Redesigning a minibinder for UPF0235 protein TMO_3099 from Tistrella

Target sequence: MSDDMTGMAAPAVEREGPANVSIFVKVQPKARKAAIEPARDDGHGRMRLQVKVTAAPEDGKANAAVERLVAEALGIARNRVRVVQGVTDRAKRLGIEGEGFADAEDIAARARGLGA

Starting binder sequence: SELARILARYRRILREVDEVAREASNKEAVEGIFLIYLRRFEELLERGSYEEMRMLLEEFEGFVRLYREIQAQ

In silico complex, binder last:
């Protein structure tokens, strides 16, 4: 919990292994401008970061744009962020690669602050 | 704040975890045990008390010290 005042407003962030972090997002492609907006409950208790990208949804374009936007917001290299699950149209899981337990926790802490 | 101190302590433990894991002869097994603590701590961040978090971190620190002692042999 990185926020003393609103604890439950943070996007869902999970540790997948010693170096890996997942963040859950809801993506809006073809938006007027790129944006990261406050997380919202997906109706199943999972807080999904709201991510808008200008890219079209087709041919992986929206996914690439989401990866870039989130990596930039976290201050990490673009190739460390990948869409690893997108079983619903706009609901995605992003995988983020850290350099060890401590680095991954730094990344997770920054991720919990996104959209604030 | 109390949460900030808990998180700072957690971060210090994780830096020690990285050192232990780097030097471990059975890295996979050691990392597996540390992941159990991470998952328990994440659960407590969602709905646990600060007391439960502190108790877990004491336990975690204890296990890290144990592995350091074993590796020093």
């Amino acid at each position: 919990m990185s926020d003393d005042m609103t604890g439950m407003a943070a996007p869902a962030v999970e540790r997948e292994g010693p170096a890996n972090v997942s963040i859950f997002v809801k993506v809006q492609p073809k938006a007027r401008k790129a944006a990261i907006e406050p997380a919202r409950d997906d109706g199943h208790g999972r807080m999904r970061l709201q991510v808008k990208v200008t890219a079209a949804p087709e041919d992986g374009k929206a996914n690439a744009a989401v990866e870039r936007l989130v990596a930039e917001a976290l201050g990490i290299a673009r190739n460390r962020v990948r869409v690893v699950q997108g079983v619903t149209d706009r609901a995605k899981r992003l995988g983020i690669e850290g350099e060890g337990f401590a680095d991954a926790e730094d990344i997770a802490a920054r991720a919990r602050g996104l959209g604030a | 704040s109390e949460l900030a101190r808990i998180l700072a302590r957690y971060r210090r433990i994780l830096r020690e975890v990285d050192e232990v894991a780097r030097e471990a002869s059975n890295k996979e097994a050691v990392e597996g045990i540390f992941l159990i603590y991470l998952r328990r701590f994440e659960e407590l961040l969602e709905r646990g008390s600060y007391e439960e978090m502190r108790m877990l971190l004491e336990e975690f620190e204890g296990f890290v010290r144990l592995y350091r002692e074993i590796q020093a042999q």

All structures and binding effects here come from computation, not measurement.

Problem: Do binder mutations Y10L and L35F strengthen the predicted hold on the target?

Solution: Yes, predicted binding strengthens, and both carry forward into the running best. On the binder's first helix, L10 touches target E105 as tyrosine did. On the second, F35 keeps leucine's contacts with target G17, P18 and F101 and adds R15 and E16. The broad ring may cover that strand better, though neither mutation is tested alone.

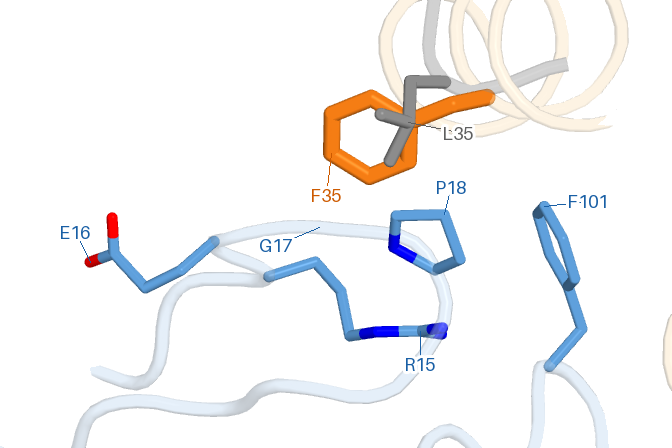
L35F beside target R15, E16, G17, P18 and F101, with the old side chain gray, the new one orange and target residues blue. These views use one predicted model apiece and draw its polar contacts as dashes; the text goes by what most predictions agree on, which may be fewer bonds.

Problem: Tighter or looser predicted binding after L10F and E31Q?

Solution: Looser, as modelled. F10 still meets target E105, and Q31, on the second helix, still lies against target P18 and F101. The unchanged contacts cannot show whether the added bulk or the lost charge is responsible.

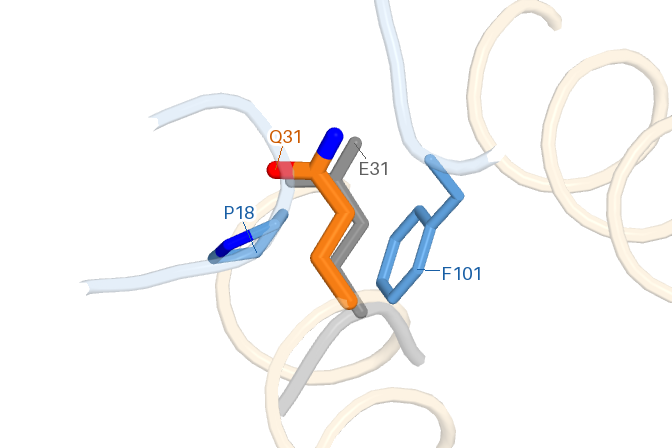
E31Q with target P18 and F101.

Problem: Do R11K and L14F impair predicted binding?

Solution: Yes, severely, and the binder can no longer be placed reliably. On its first helix, R11 forms a salt bridge with target D106, while L14 nestles against target F101, A102 and E105. Lysine keeps the charge but shortens the reach, and phenylalanine may crowd the target helix. Either could matter.

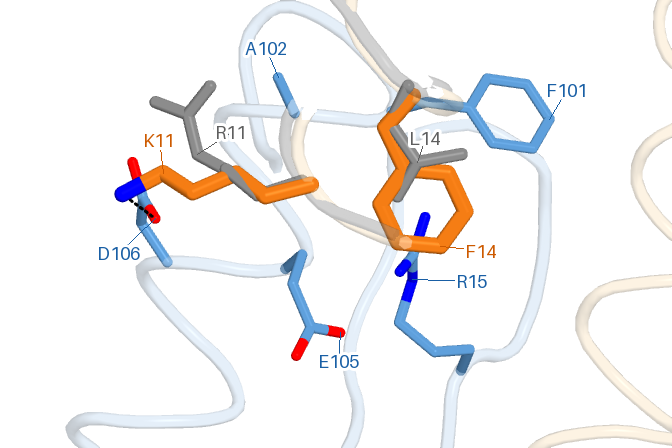
L14F and R11K with target F101, A102, E105 and D106.

Problem: Does E31A help or harm predicted binding?

Solution: It harms it greatly in the model, leaving no dependable pose. Glutamate lies against target P18 and F101, so trimming it to a methyl group may remove useful packing.

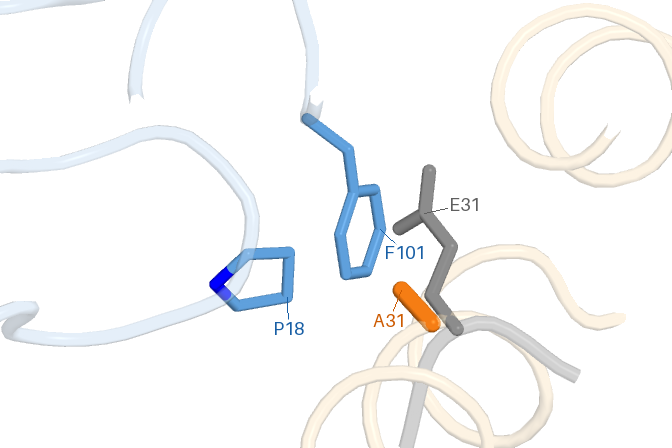
E31A with target P18 and F101.

Problem: Would L10F and R11P tighten or loosen the modelled grip?

Solution: They are predicted to loosen it. F10 keeps the contact with target E105, but P11 loses the salt bridge to target D106 and makes no lasting contact. Proline also tends to disrupt helices, though F10 may share the blame.

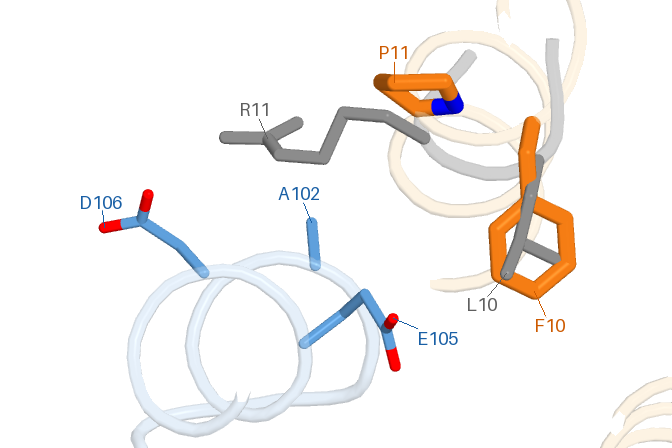
R11P and L10F with target A102, E105 and D106.

Problem: Do V17I and Y50E strengthen the predicted hold?

Solution: No, computed binding weakens. On the first helix, I17 meets target F101 as valine did. On the third, E50 loses tyrosine's faint contact with target D3, and binder L38 also loses touch with target R15. The extra methyl group at 17 may shift the packing, but the two effects are inseparable.

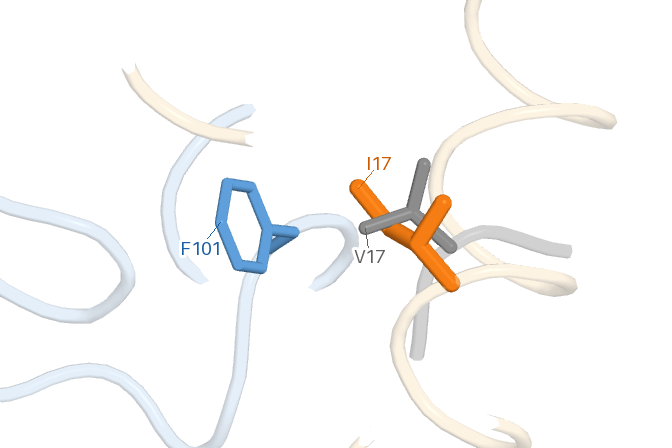
V17I with target F101.

Problem: Tighter or looser predicted binding after L38V?

Solution: Tighter, by prediction, so V38 joins the running best. This second-helix position still touches target R15 and F101, while binder E42 gains a salt bridge with target R112. The shorter side chain may let the helix settle more comfortably against the target.

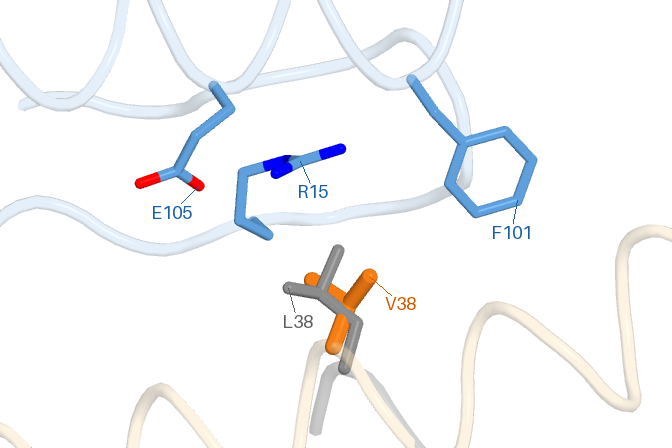
L38V with target R15, F101 and E105.

Problem: Do binder mutations R15K and V38I impair predicted binding?

Solution: Yes, modelled binding suffers. On the first helix, K15 only grazes target A102, like the arginine before it. I38 still touches target R15 and F101, but binder F35 loses target P18 and F101. Extra bulk at 38 may displace that ring, although K15 could contribute.

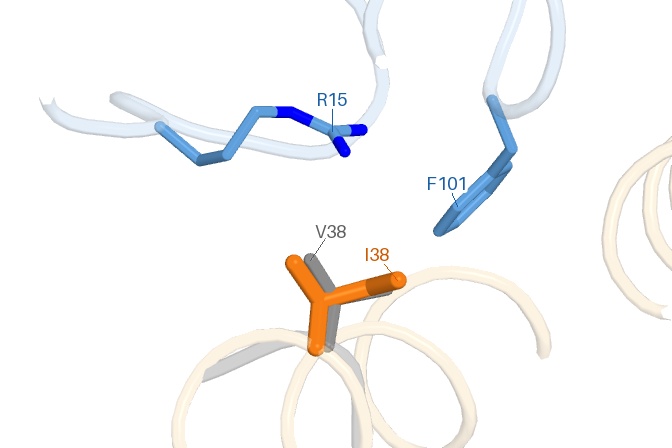
V38I with target R15 and F101.

Problem: Do F35M and E42D help or harm predicted binding?

Solution: Neither, really: the prediction is about the same, and the running best stands. M35 keeps all the ring's target contacts except E16. On the second helix, D42 retains the salt bridge to target R112, but loses the packing and backbone hydrogen bond at target R15 and sits near the like charge of target E105. Flexible, nonpolar methionine seems a workable substitute at 35.

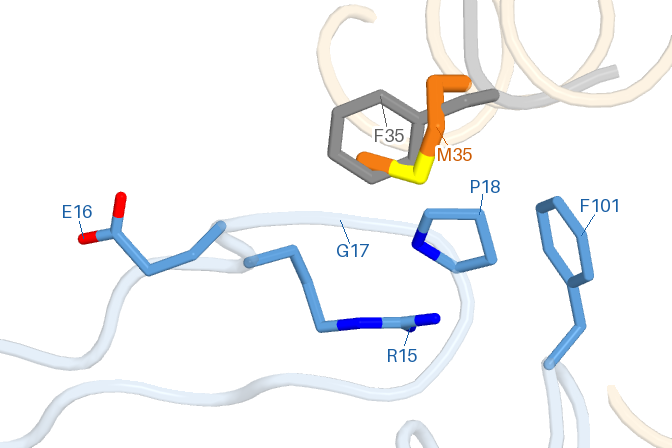
F35M with target R15, E16, G17, P18 and F101.

Problem: Would L7A and R11E tighten or loosen the modelled grip?

Solution: They loosen it sharply in the prediction, and the pose becomes uncertain. L7, on the first helix, only brushes target E105. Charge reversal at 11 is the likelier cause, since it would set an acid opposite target D106.

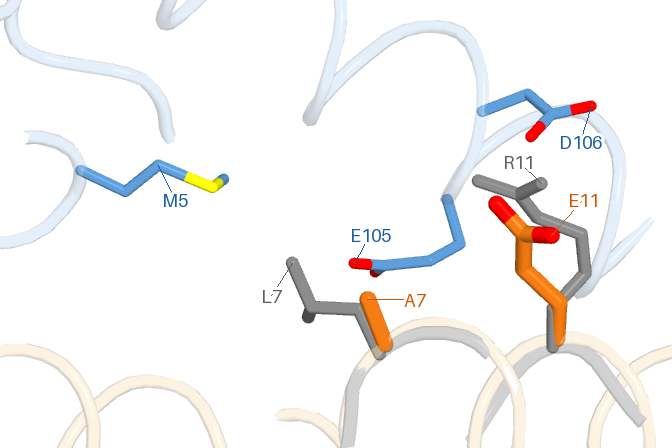
R11E and L7A, laid onto the earlier design's pose, with target M5, E105 and D106.

Problem: Do R11Q and L14A strengthen the predicted hold?

Solution: No, predicted binding is far weaker, with no trustworthy placement. Neutral glutamine cannot form the salt bridge to target D106, and alanine offers much less surface to target F101, A102 and E105. Both losses may count.

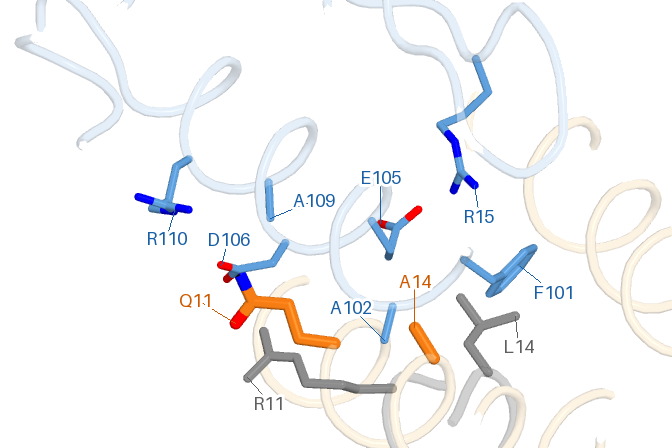
L14A and R11Q with target F101, A102, E105 and D106.

Problem: Tighter or looser predicted binding after F35K?

Solution: Much looser, as computed, and no convincing pose emerges. A charged side chain replaces the ring that spans target R15 through P18 and reaches F101. Lysine probably suits this largely nonpolar contact poorly, and target R15 may repel it.

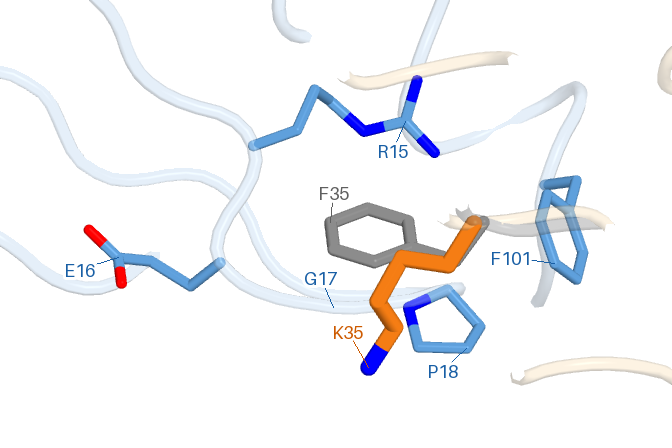
F35K, laid onto the earlier design's pose, with target R15, E16, G17, P18 and F101.

Problem: Does V17F impair predicted binding?

Solution: Yes, heavily, and the model finds no reliable arrangement. Valine already touches target F101, so there is probably too little room for another ring. The decline in the candidate carrying I17 fits that reading.

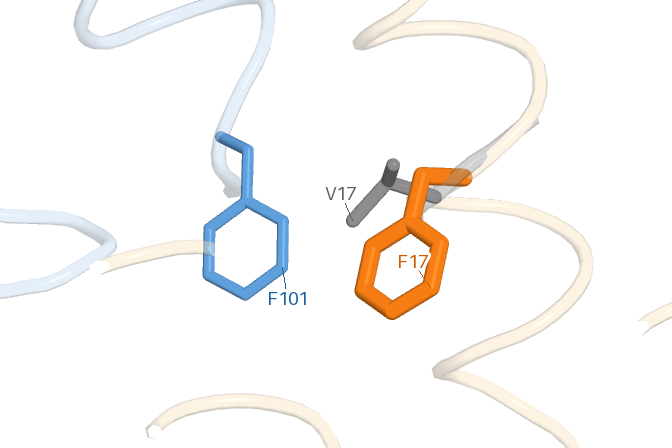
V17F with target F101.

Problem: Do A21V and E42S help or harm predicted binding?

Solution: They help in the model, and both enter the running best. On the first helix, V21 lightly touches target F101, which alanine did not steadily reach. S42 only skims target R15, giving up the hydrogen bond there and the salt bridge to target R112. Those bonds appear dispensable, but the contacts do not clearly explain the gain, and neither mutation can be credited alone.

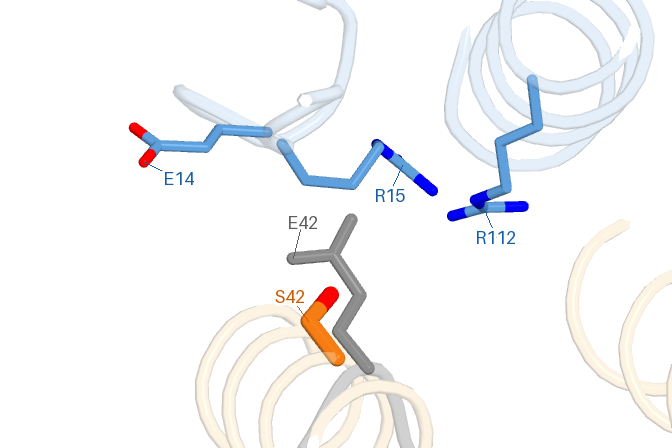
E42S with target E14, R15 and R112.

Problem: Would E31A and E46M tighten or loosen the modelled grip?

Solution: They are expected to loosen it. This time A31 stays against target P18 and F101, and binder Y50 gains a hydrogen bond to target D3. Position 46, on the second helix, has no steady target contact before or after. Given the earlier E31A result, alanine is the likelier culprit.

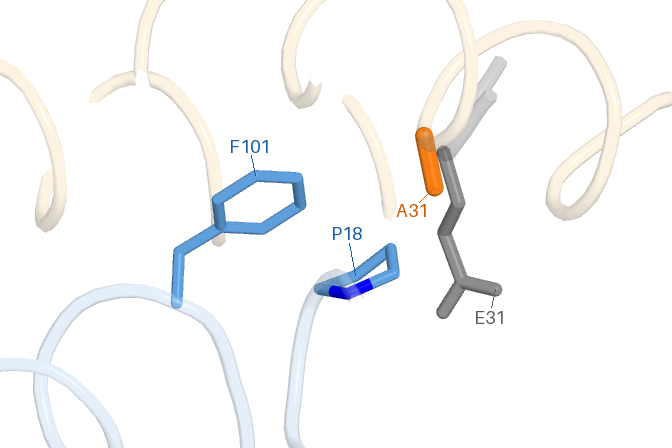
E31A with target P18 and F101.

Problem: Do L14S and Y50N strengthen the predicted hold?

Solution: No, modelled binding weakens. S14 keeps target F101 and A102 but loses E105, and N50 loses tyrosine's slight contact with target D4. Binder R15 now rests on target A102, yet small, polar serine probably fills leucine's space poorly.

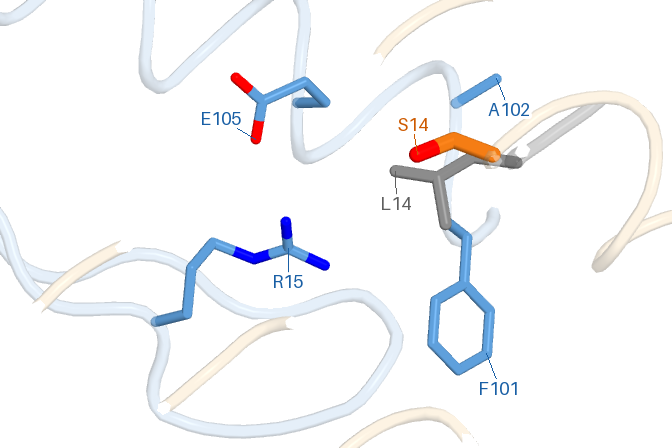
L14S with target R15, F101, A102 and E105.

Problem: Tighter or looser predicted binding after F34Y?

Solution: Looser, according to the model. Both rings pack against target F101 from the second helix, so the contacts do not explain the decline. The added hydroxyl may be awkward to accommodate in nonpolar surroundings.

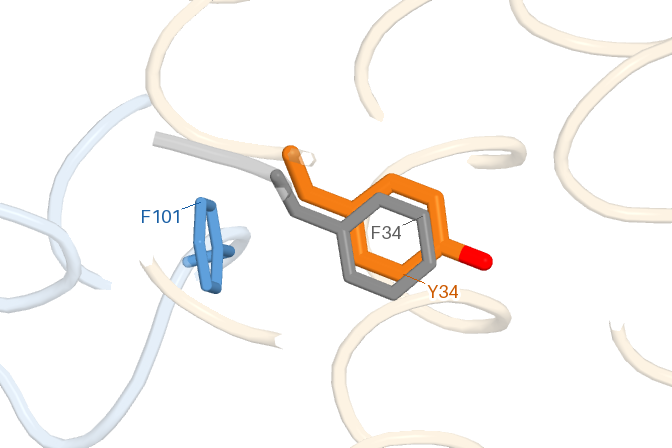
F34Y with target F101.

Problem: Do R11Y and F35N impair predicted binding?

Solution: Yes, the predicted loss is large. Y11 packs against target A102 and D106 but cannot form the salt bridge. Smaller, polar N35 keeps target G17, P18 and F101 while losing R15 and E16. Either change could account for the drop.

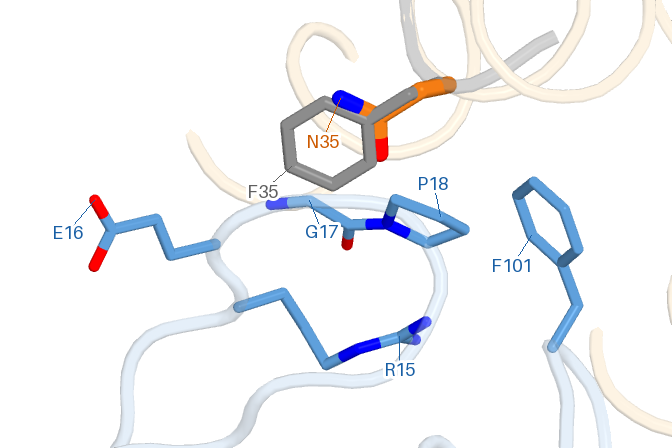
F35N with target R15, E16, G17, P18 and F101.

Problem: Does L14M help or harm predicted binding?

Solution: It harms computed binding. Methionine keeps target F101 and A102 but loses E105. Leucine's branched shape seems to matter as well as its nonpolar character.

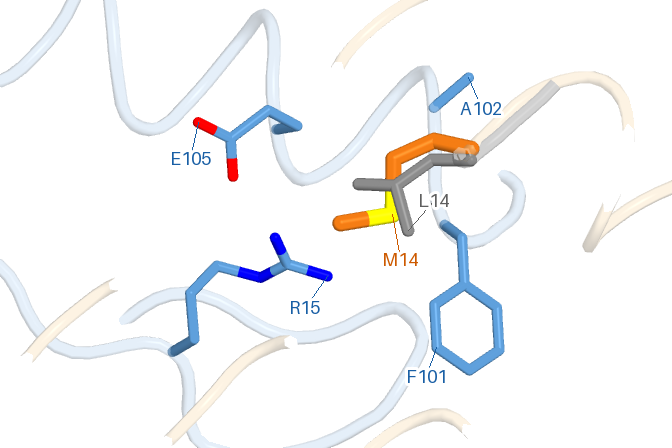
L14M with target R15, F101, A102 and E105.

The best design overall carries Y10L, A21V, L35F, L38V and E42S. It is predicted to bind far better than the starting binder, with a confidently modelled interface.

Final binder sequence: SELARILARLRRILREVDEVVREASNKEAVEGIFFIYVRRFSELLERGSYEEMRMLLEEFEGFVRLYREIQAQ

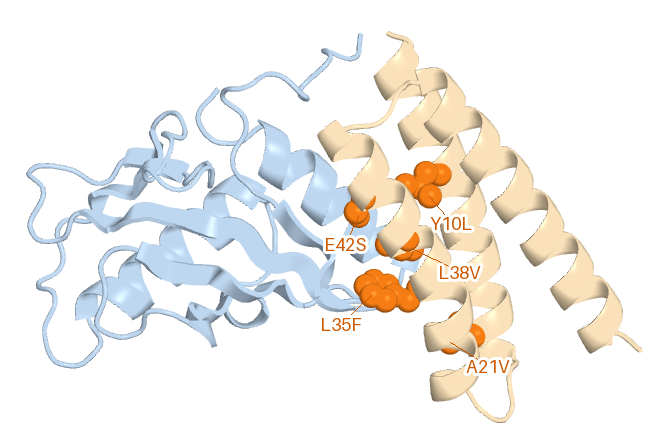
The whole final complex, with the target pale blue, the binder pale orange and the side chains that differ from the start as orange spheres.

The predictions favor a close, mostly nonpolar fit around target F101. On the binder, that means leucine at 14, compact valine at 17 and 38, and phenylalanine at 34. Position 35 suits a large nonpolar side chain lying along target R15 to P18, with phenylalanine retained and methionine apparently tolerated. Leucine at 10, valine at 21 and serine at 42 belong to improved candidates, though each arrived with another mutation.

Among the binder's polar residues, the predictions favor keeping E31 against target P18 and F101, and R11 paired with target D106. Every candidate replacing R11 fares worse, although each also carries a second mutation. Binder D18 hydrogen-bonds to the backbone of target F101 and A102, but no candidate tests it. The changes to avoid, as modelled, are extra bulk at 17 or 38, replacing L14, trimming E31, adding a hydroxyl at 34, and placing lysine or probably asparagine at 35.